Designing a nanobody against a bacterial DUF3870 domain-containing protein

The target, a bacterial DUF3870 domain-containing protein: MATKRKNPLGGGKMKPAKDVIYVVGHARLPSETTAKQVYEILSLGLALDRETKRILEVSCTTLPPYGNEFIRELLLGKKIDEDFKTIGEEIRSHYICRTRNALLAALEDLLKRLREHEKRT

The starting nanobody, numbered sequentially along its chain: QVQLQESGGGLVQAGGSLRLSCAASGNISSSNTMGWYRQAPGKEREFVAAITSFGKTFYADSVKGRFTISRDNAKNTVYLQMNSLKPEDTAVYYCASFRVMYWGQGTQVTVSS

This is the structural model for those sequences.
Amino acid sequence: MATKRKNPLGGGKMKPAKDVIYVVGHARLPSETTAKQVYEILSLGLALDRETKRILEVSCTTLPPYGNEFIRELLLGKKIDEDFKTIGEEIRSHYICRTRNALLAALEDLLKRLREHEKRT
Amino acid sequence: QVQLQESGGGLVQAGGSLRLSCAASGNISSSNTMGWYRQAPGKEREFVAAITSFGKTFYADSVKGRFTISRDNAKNTVYLQMNSLKPEDTAVYYCASFRVMYWGQGTQVTVSS
Repeated sequence: MATKRKNPLGGGKMKPAKDVIYVVGHARLPSETTAKQVYEILSLGLALDRETKRILEVSCTTLPPYGNEFIRELLLGKKIDEDFKTIGEEIRSHYICRTRNALLAALEDLLKRLREHEKRT
Repeated sequence: QVQLQESGGGLVQAGGSLRLSCAASGNISSSNTMGWYRQAPGKEREFVAAITSFGKTFYADSVKGRFTISRDNAKNTVYLQMNSLKPEDTAVYYCASFRVMYWGQGTQVTVSS
């Protein structure tokens, strides 16, 4: 029962629903210094529709300030599994940044984690 | 804190149209994808449509060409225009904010044959 509870406090109070999942992929960035800094890991998070795997929200660490909005523009609405190759091609073609390969690797890691989760269910 | 309030549901004959509205309070417009899910009796909730803060839209295959999602960021409101309605569209329609992953209370849409 993923429906709302009754709440008279000014309309609908939303509750998290199991129809949407959040999956995170990780990748290391090349370091110009020693590998002592743990935050040299890029993390890409996606909110997905569980049934269709459609990307509903995107968050990514370690991108330049404009990069998060640009990457969201490329990814939102696509299906992470069906459109995986297209997503990769668009990133390679349109995102010219030293974080590009880490972002692509994080996408691969994310899909792997999603598929591992699906095997258990 | 986001609160979502749906309106515009009702009873309509097949082939007819309805427009759903979702008024959001709080900060939802600047970086938040909003959308609609629906739940028919005896079925799991399913995705219908979504719109990004910058206006990109996407739809479930079952509603493409018949439903149009839009938003008015000045009013913090998302709309779902539903045309060419079918009995299969009968459901409770829930507005959603995907940045905070919450649902509204739902509004009933009933399409009679």

Every structure and outcome here is a computer model's prediction, not a measurement.

1. What does Ser31→Lys/Lys56→His/Arg99→Asn/Tyr102→Phe do to the starting binder? Ser31 hydrogen-bonds through its backbone to target Arg72, and Lys56 to the target backbone at Glu73 and Leu76. Arg99 grazes target Glu57, and Tyr102 rests on target Met14. The candidate is predicted to diminish binding greatly, so the starting design remains the incumbent. The model cannot place the candidate reliably, leaving no new contacts to show which change matters.

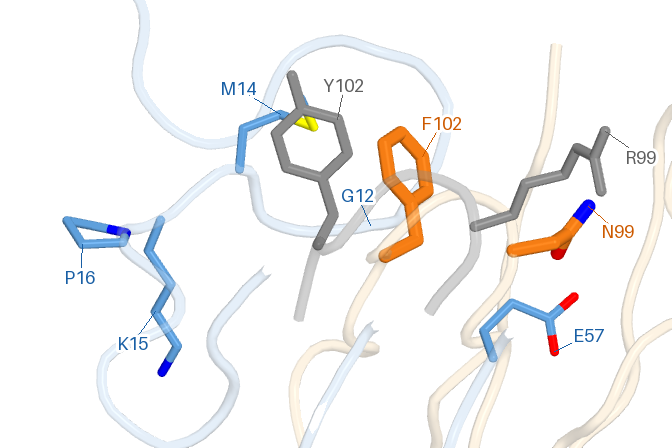
Binder changes Tyr102→Phe and Arg99→Asn are shown with target Met14 and Glu57, with old side chains gray, new ones orange and target residues blue. Only one of the repeated predictions is pictured each time, with dashes for its possible hydrogen bonds; the text counts only contacts that most of the models share.

2. How does Phe98→Leu fare alone, given that this CDR3 ring lies against target Val20 and Leu56? It is far inferior by the score, and no dependable binding geometry emerges. Leucine is also hydrophobic, so the result suggests that this patch needs the reach or flat shape of phenylalanine as well as its nonpolar character.

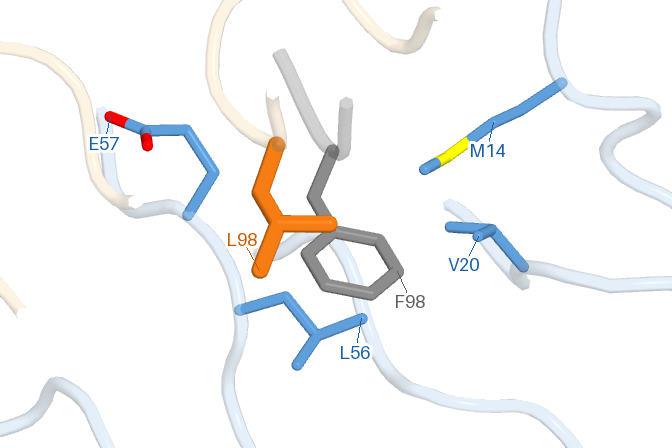
Phe98→Leu is shown with target Met14, Val20, Leu56 and Glu57.

3. What follows from Ser31→Asp/Thr52→Gln/Phe98→Leu? Ser31 in CDR1 has its backbone bond to target Arg72, Thr52 in CDR2 touches target Leu76, and Phe98 covers target Val20 and Leu56. The changes are predicted to diminish binding sharply, and the candidate's placement is uncertain. Leu98 could account for the loss by itself, so little can be learned about the other two changes.

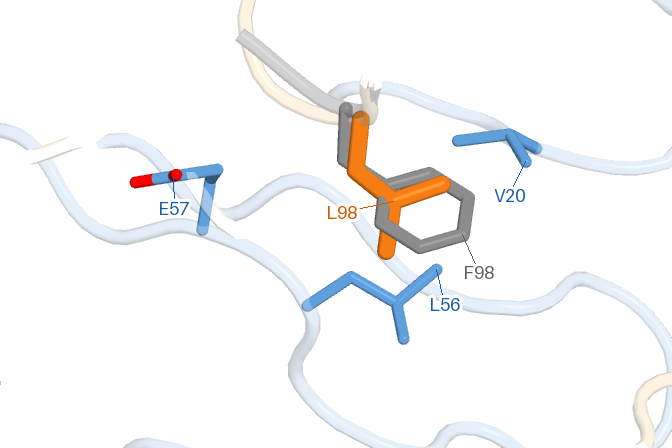
Phe98→Leu is overlaid on the earlier design's pose, beside target Val20, Leu56 and Glu57.

4. How does Phe54→Thr/Lys56→Glu/Ser97→Ile compare with the incumbent? In CDR2, Phe54 leans on target Glu73, while Lys56 bonds to the target backbone near target Lys78, a like charge. Ser97 has no lasting contact. By the score the candidate is far inferior, and it yields no trustworthy complex. Glutamate might seem to suit the nearby lysine, but its side chain cannot donate hydrogen bonds as Lys56 can, and it may repel target Glu73.

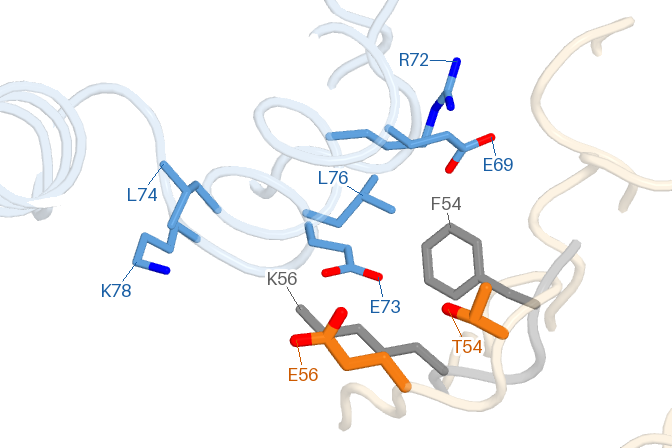
Lys56→Glu and Phe54→Thr appear with target Glu69, Glu73, Leu76 and Lys78.

5. What happens with Phe54→Gly/Phe98→Leu/Arg99→Gln? On the target, Phe54 meets Glu73, Phe98 meets Val20 and Leu56, and Arg99 just brushes Glu57. This combination is predicted to diminish binding substantially. The model settles on no clear arrangement. Leu98 is again a sufficient explanation, although glycine could also loosen CDR2.

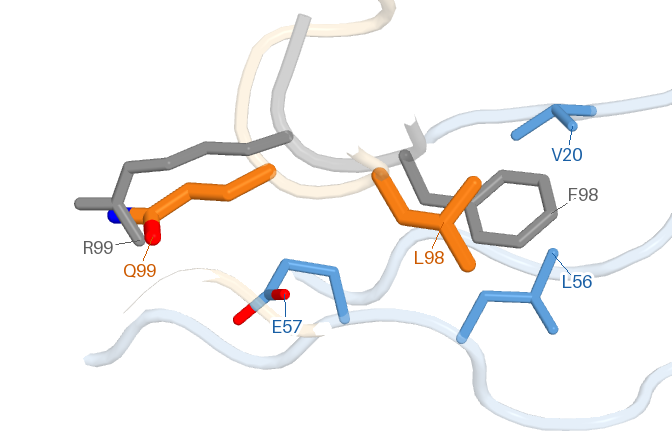
Phe98→Leu and Arg99→Gln are drawn beside target Val20, Leu56 and Glu57.

6. Where does Ser31→Arg/Thr33→Ile/Ala96→Pro/Ser97→Val rank? Ser31 has its backbone bond to target Arg72, and Thr33, also in CDR1, hydrogen-bonds to target Glu57 and the backbone of target Leu56. Ala96 and Ser97 make no regular contact. The candidate ranks far inferior by the score, with no reliable contacts to inspect. Isoleucine lacks threonine's hydroxyl, and proline may distort the base of CDR3, but neither effect is isolated.

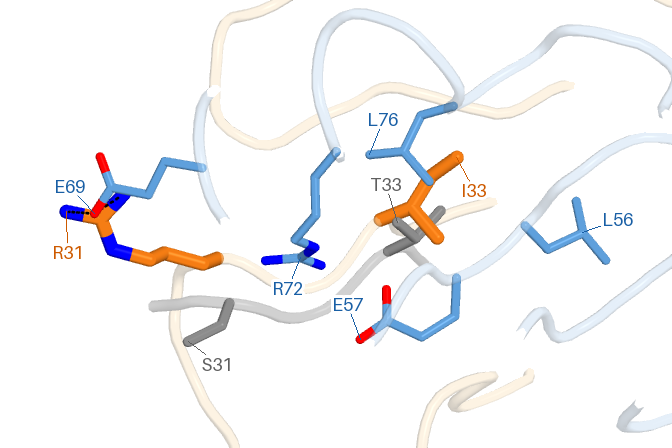
Thr33→Ile and Ser31→Arg are shown with target Leu56, Glu57, Glu69 and Arg72.

7. What is the effect of Ser31→Ala/Lys56→Val/Arg99→Gly/Tyr102→Arg? In order, the old residues bond to target Arg72, bond to the target backbone at Glu73 and Leu76, skim target Glu57 and touch target Met14. The set is predicted to diminish binding steeply, and the docking is unresolved. Losing lysine's hydrogen bonds or tyrosine's packing may contribute, as may a more flexible CDR3.

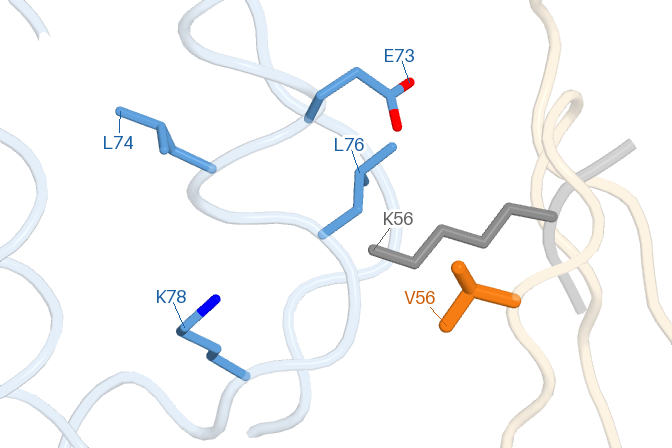
Lys56→Val appears with target Glu73, Leu74, Leu76 and Lys78.

8. How does the binder respond to Phe54→Val/Ser97→Trp/Phe98→Leu/Arg99→Glu? Phe54 lies on target Glu73 and Phe98 on target Val20 and Leu56, while Ser97 has no stable partner and Arg99 only grazes target Glu57. The result is far inferior by the score, without a credible bound structure. Beyond the known cost of Leu98, Glu99 may bring an unwelcome negative charge toward target Glu57.

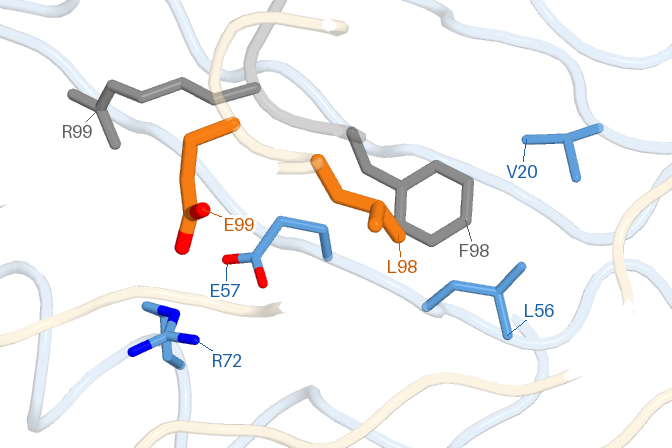
Arg99→Glu and Phe98→Leu are drawn with target Val20, Leu56, Glu57 and Arg72.

9. What comes of Asn32→Asp/Thr33→Asp/Phe58→Ser/Tyr59→Ile? Asn32 lightly touches target Glu57 and Arg72, and Thr33 bonds to target Leu56 and Glu57. Phe58 covers target Arg54, Leu56 and Gly77, while the Tyr59 backbone bonds to that same arginine. The changes are predicted to diminish binding severely, and the model finds no convincing fit. Aspartates near target Glu57 plausibly cause repulsion, though the CDR2 changes may share the blame.

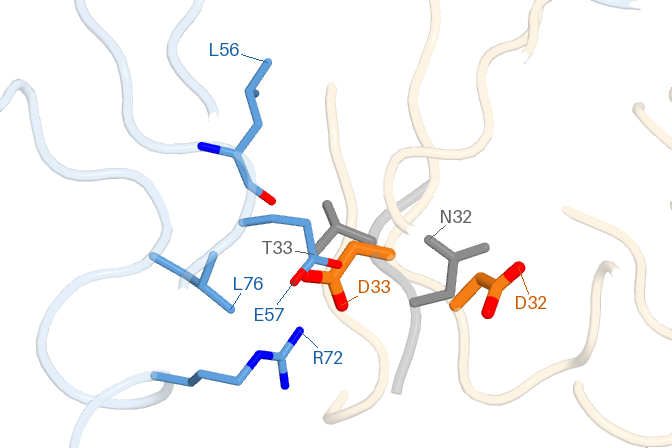
Thr33→Asp and Asn32→Asp are overlaid on the earlier design's pose, with target Leu56, Glu57 and Arg72.

10. How does Ser53→Ile/Lys56→Val/Tyr59→Met, all within CDR2, turn out? Ser53 just reaches target Arg72, Lys56 bonds to the target backbone at Glu73 and Leu76, and Tyr59 bonds through its backbone to target Arg54. It proves far inferior by the score, and its position on the target is unclear. Valine cannot reproduce lysine's side-chain hydrogen bonds, which is one possible cause among three simultaneous changes.

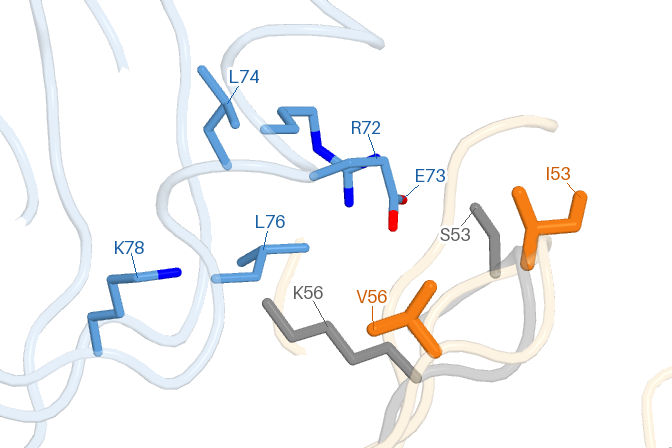
Lys56→Val and Ser53→Ile appear beside target Arg72, Glu73, Leu76 and Lys78.

11. What does Phe58→Val do alone, where the CDR2 ring sits against target Arg54, Leu56 and Gly77? It is predicted to boost binding, and this candidate becomes the incumbent. Val58 keeps contact with target Arg54 and Gly77 and trades target Leu56 for Leu76. Binder Thr52 gains packing and a hydrogen bond with target Glu73, while binder Lys56 now rests against target Leu76 instead of bonding to its backbone. The compact, branched side chain may let CDR2 settle more closely against the target.

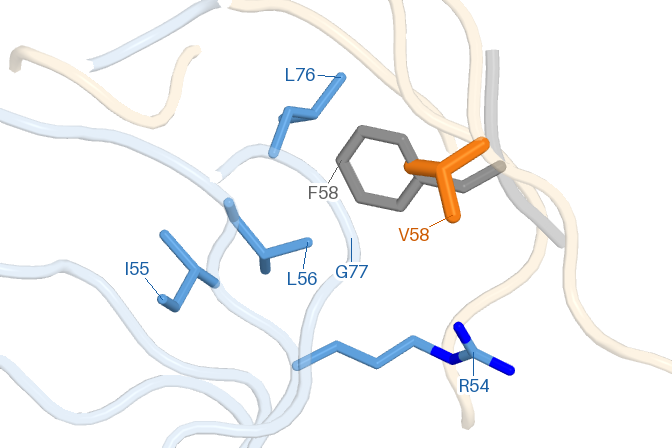
Phe58→Val is shown with target Arg54, Leu56, Leu76 and Gly77.

12. What about Arg99→Tyr? In the new incumbent, Arg99 lies against target Glu57 and forms a salt bridge with it, but also sits near the positive charge of target Arg72. The candidate is about level by the score, so the incumbent keeps Arg99. Tyrosine preserves the packing on target Glu57 without the charge. The lost attraction and the relieved repulsion may roughly cancel.

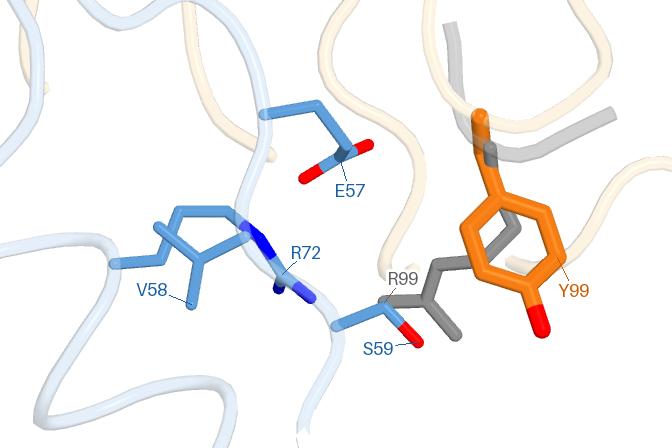
Arg99→Tyr is drawn with target Glu57, Val58, Ser59 and Arg72.

13. How does Thr33→Ser/Val58→Phe/Met101→Gly compare? Thr33 bonds to target Glu57 and both touches and bonds to target Leu56. Val58 meets target Arg54, Leu76 and Gly77, and Met101 in CDR3 meets target Val20. The candidate is predicted to diminish binding greatly. The binder shifts, with Ser33 holding target Glu57 but losing target Leu56, and the Gly101 backbone bonding to target Tyr22. Phe58 touches the same residues as valine, yet the contacts that binder Thr52 and Lys56 gained in candidate 11 disappear. Undoing that change probably contributes, perhaps along with the loss of threonine's methyl group.

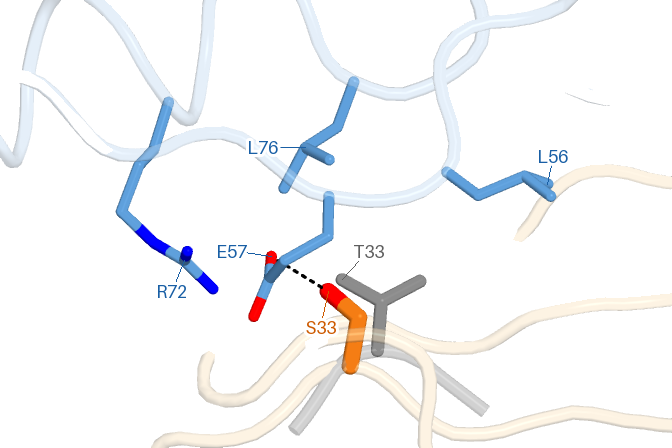
Thr33→Ser appears with target Leu56, Glu57, Arg72 and Leu76.

14. What results from Phe98→Leu/Arg99→Thr/Val100→Ile? Phe98 covers target Val20 and Leu56, Arg99 pairs with target Glu57, and Val100 has no consistent contact. By the score the candidate is far inferior. In a shifted complex, Leu98 touches target Met14 instead, Thr99 hydrogen-bonds to target Glu57, and Ile100 stays unengaged. Binder Thr33 loses its backbone-mediated bonds with target Leu56 and Glu57, suggesting that the Phe98 ring also helps keep CDR1 aligned on the target.

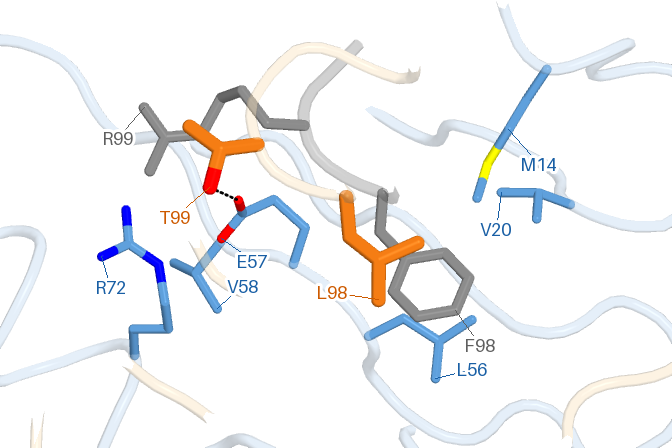
Phe98→Leu and Arg99→Thr are shown with target Met14, Val20, Leu56 and Glu57.

15. Where does Phe54→Ser/Val58→Leu/Phe98→Trp/Tyr102→Phe land? The target partners are Glu69 and Glu73 for Phe54; Arg54, Leu76 and Gly77 for Val58; Val20 and Leu56 for Phe98; and Lys13 and Met14 for Tyr102. The set is predicted to diminish binding sharply, leaving no well-defined complex. Tryptophan may be too bulky for the Phe98 site, but the accompanying changes prevent a firm conclusion.

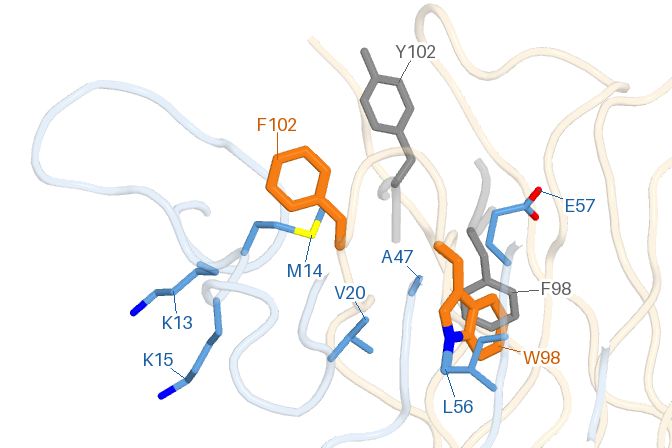
Phe98→Trp and Tyr102→Phe appear with target Lys13, Met14, Val20 and Leu56.

16. How does Thr33→Met/Phe54→Lys/Phe98→Val fare? Thr33 bonds to target Leu56 and Glu57, Phe54 lies along target Glu69 and Glu73, and Phe98 rests on target Val20 and Leu56. The candidate is far inferior by the score and cannot be placed with confidence. Lysine might complement the acidic helix, but any benefit is probably outweighed by losing the hydroxyl at binder position 33 and the ring at 98.

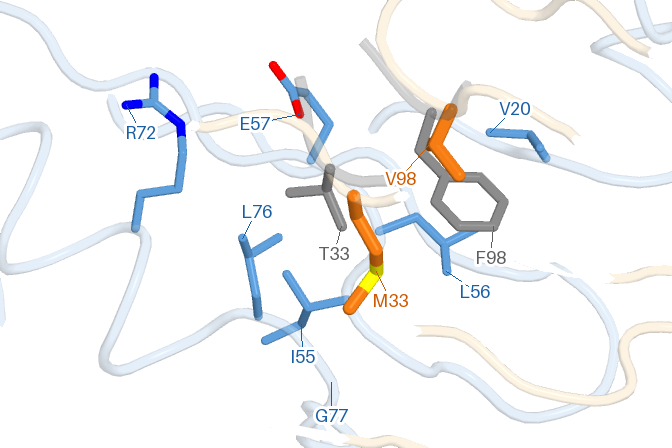
Thr33→Met and Phe98→Val are drawn with target Val20, Leu56 and Glu57.

17. What follows from Ser53→Gln/Phe54→Leu/Val100→Asp/Met101→Gly? Ser53 and Val100 have no steady partners, Phe54 touches target Glu69 and Glu73, and Met101 touches target Val20. The candidate is superior by the score, and all four changes pass into the incumbent. Leu54 still meets target Glu73, while Gln53, Asp100 and Gly101 make no lasting contact. Binder Ser31 gains a hydrogen bond to target Arg72, and binder Arg99 loses its salt bridge to target Glu57. These contacts do not clearly explain the gain, and no single change can be credited.

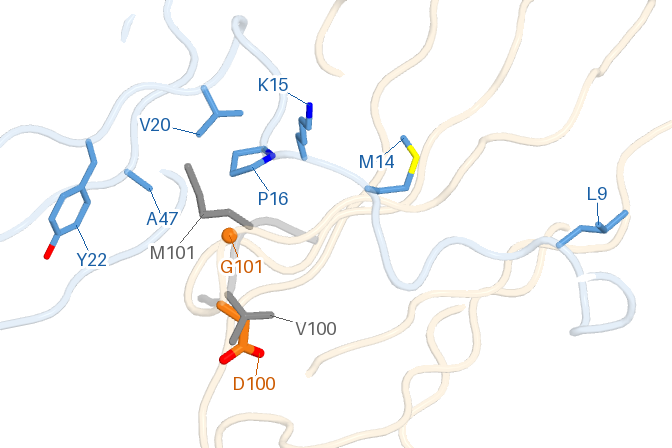
Met101→Gly and Val100→Asp are shown with target Met14, Val20 and Tyr22.

18. What is the effect of Thr52→Ser/Val58→Thr/Gly101→Lys? Thr52 lies against target Arg72, Glu73 and Leu76 and hydrogen-bonds to the glutamate. Val58 now touches target Leu76 and Gly77, and Gly101 has no regular partner. The changes are predicted to boost binding, and all are kept. Ser52 retains the bond to target Glu73, while Thr58 touches target Arg54 and Gly77 and hydrogen-bonds to the arginine. Lys101 rests on target Tyr22 and bonds backbone to backbone with target Met14. Binder Phe98 gains a backbone bond to target Tyr22 and binder Arg99 recovers its salt bridge, though binder Asp61 loses one with target Arg54. The added polar contacts in both loops may together explain the gain.

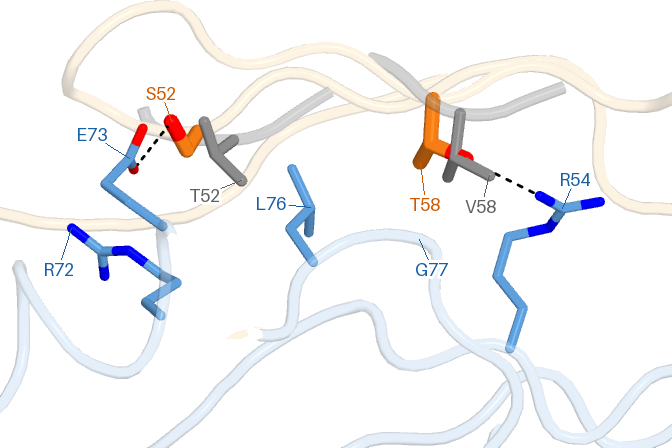
Val58→Thr and Thr52→Ser appear with target Arg54, Glu73, Leu76 and Gly77.

Candidate 18 is the best design overall, far superior to the start by the score, and its modelled interface is confident. It carries Thr52→Ser/Ser53→Gln/Phe54→Leu/Phe58→Thr/Val100→Asp/Met101→Lys.

The final sequence: QVQLQESGGGLVQAGGSLRLSCAASGNISSSNTMGWYRQAPGKEREFVAAISQLGKTTYADSVKGRFTISRDNAKNTVYLQMNSLKPEDTAVYYCASFRDKYWGQGTQVTVSS

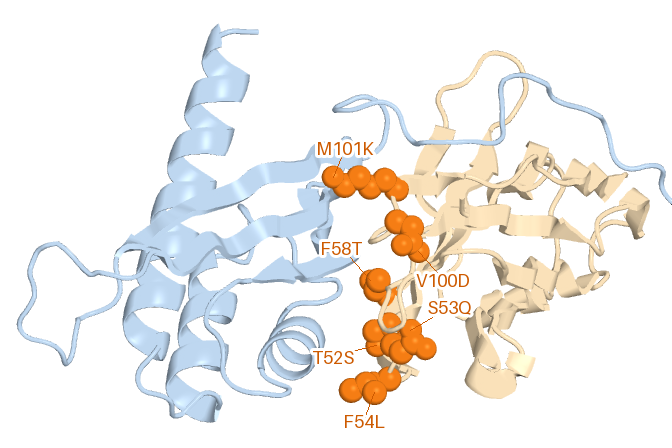
The whole final complex shows the target in pale blue and the binder in pale orange, with side chains that differ from the start as orange spheres.

The predictions favor a binder that covers target Met14, Val20 and Leu56 with nonpolar groups and surrounds them with hydrogen bonds. Phenylalanine at binder position 98 is the clearest preference, since leucine alone is very costly. Threonine at 33, bonding to target Leu56 and Glu57, and lysine at 56, bonding to the backbone of target Glu73, also look worth keeping, although they are only ever changed alongside other residues. The binder framework contributes untested contacts through Tyr37, Arg45, Phe47 and Trp103.

In CDR2, the predictions favor a compact, branched residue at 58, with valine superior to phenylalanine and threonine able to bond to target Arg54. A small hydroxyl side chain at 52 and leucine or phenylalanine at 54 fit against target Glu73. In CDR3, position 99 accepts arginine or tyrosine against target Glu57, and lysine at 101 fits beside target Tyr22. The predictions argue against replacing binder Phe98 or restoring a ring at 58 and, less certainly, against disturbing binder Thr33 and Lys56 or placing acidic side chains against target Glu57 and Glu73.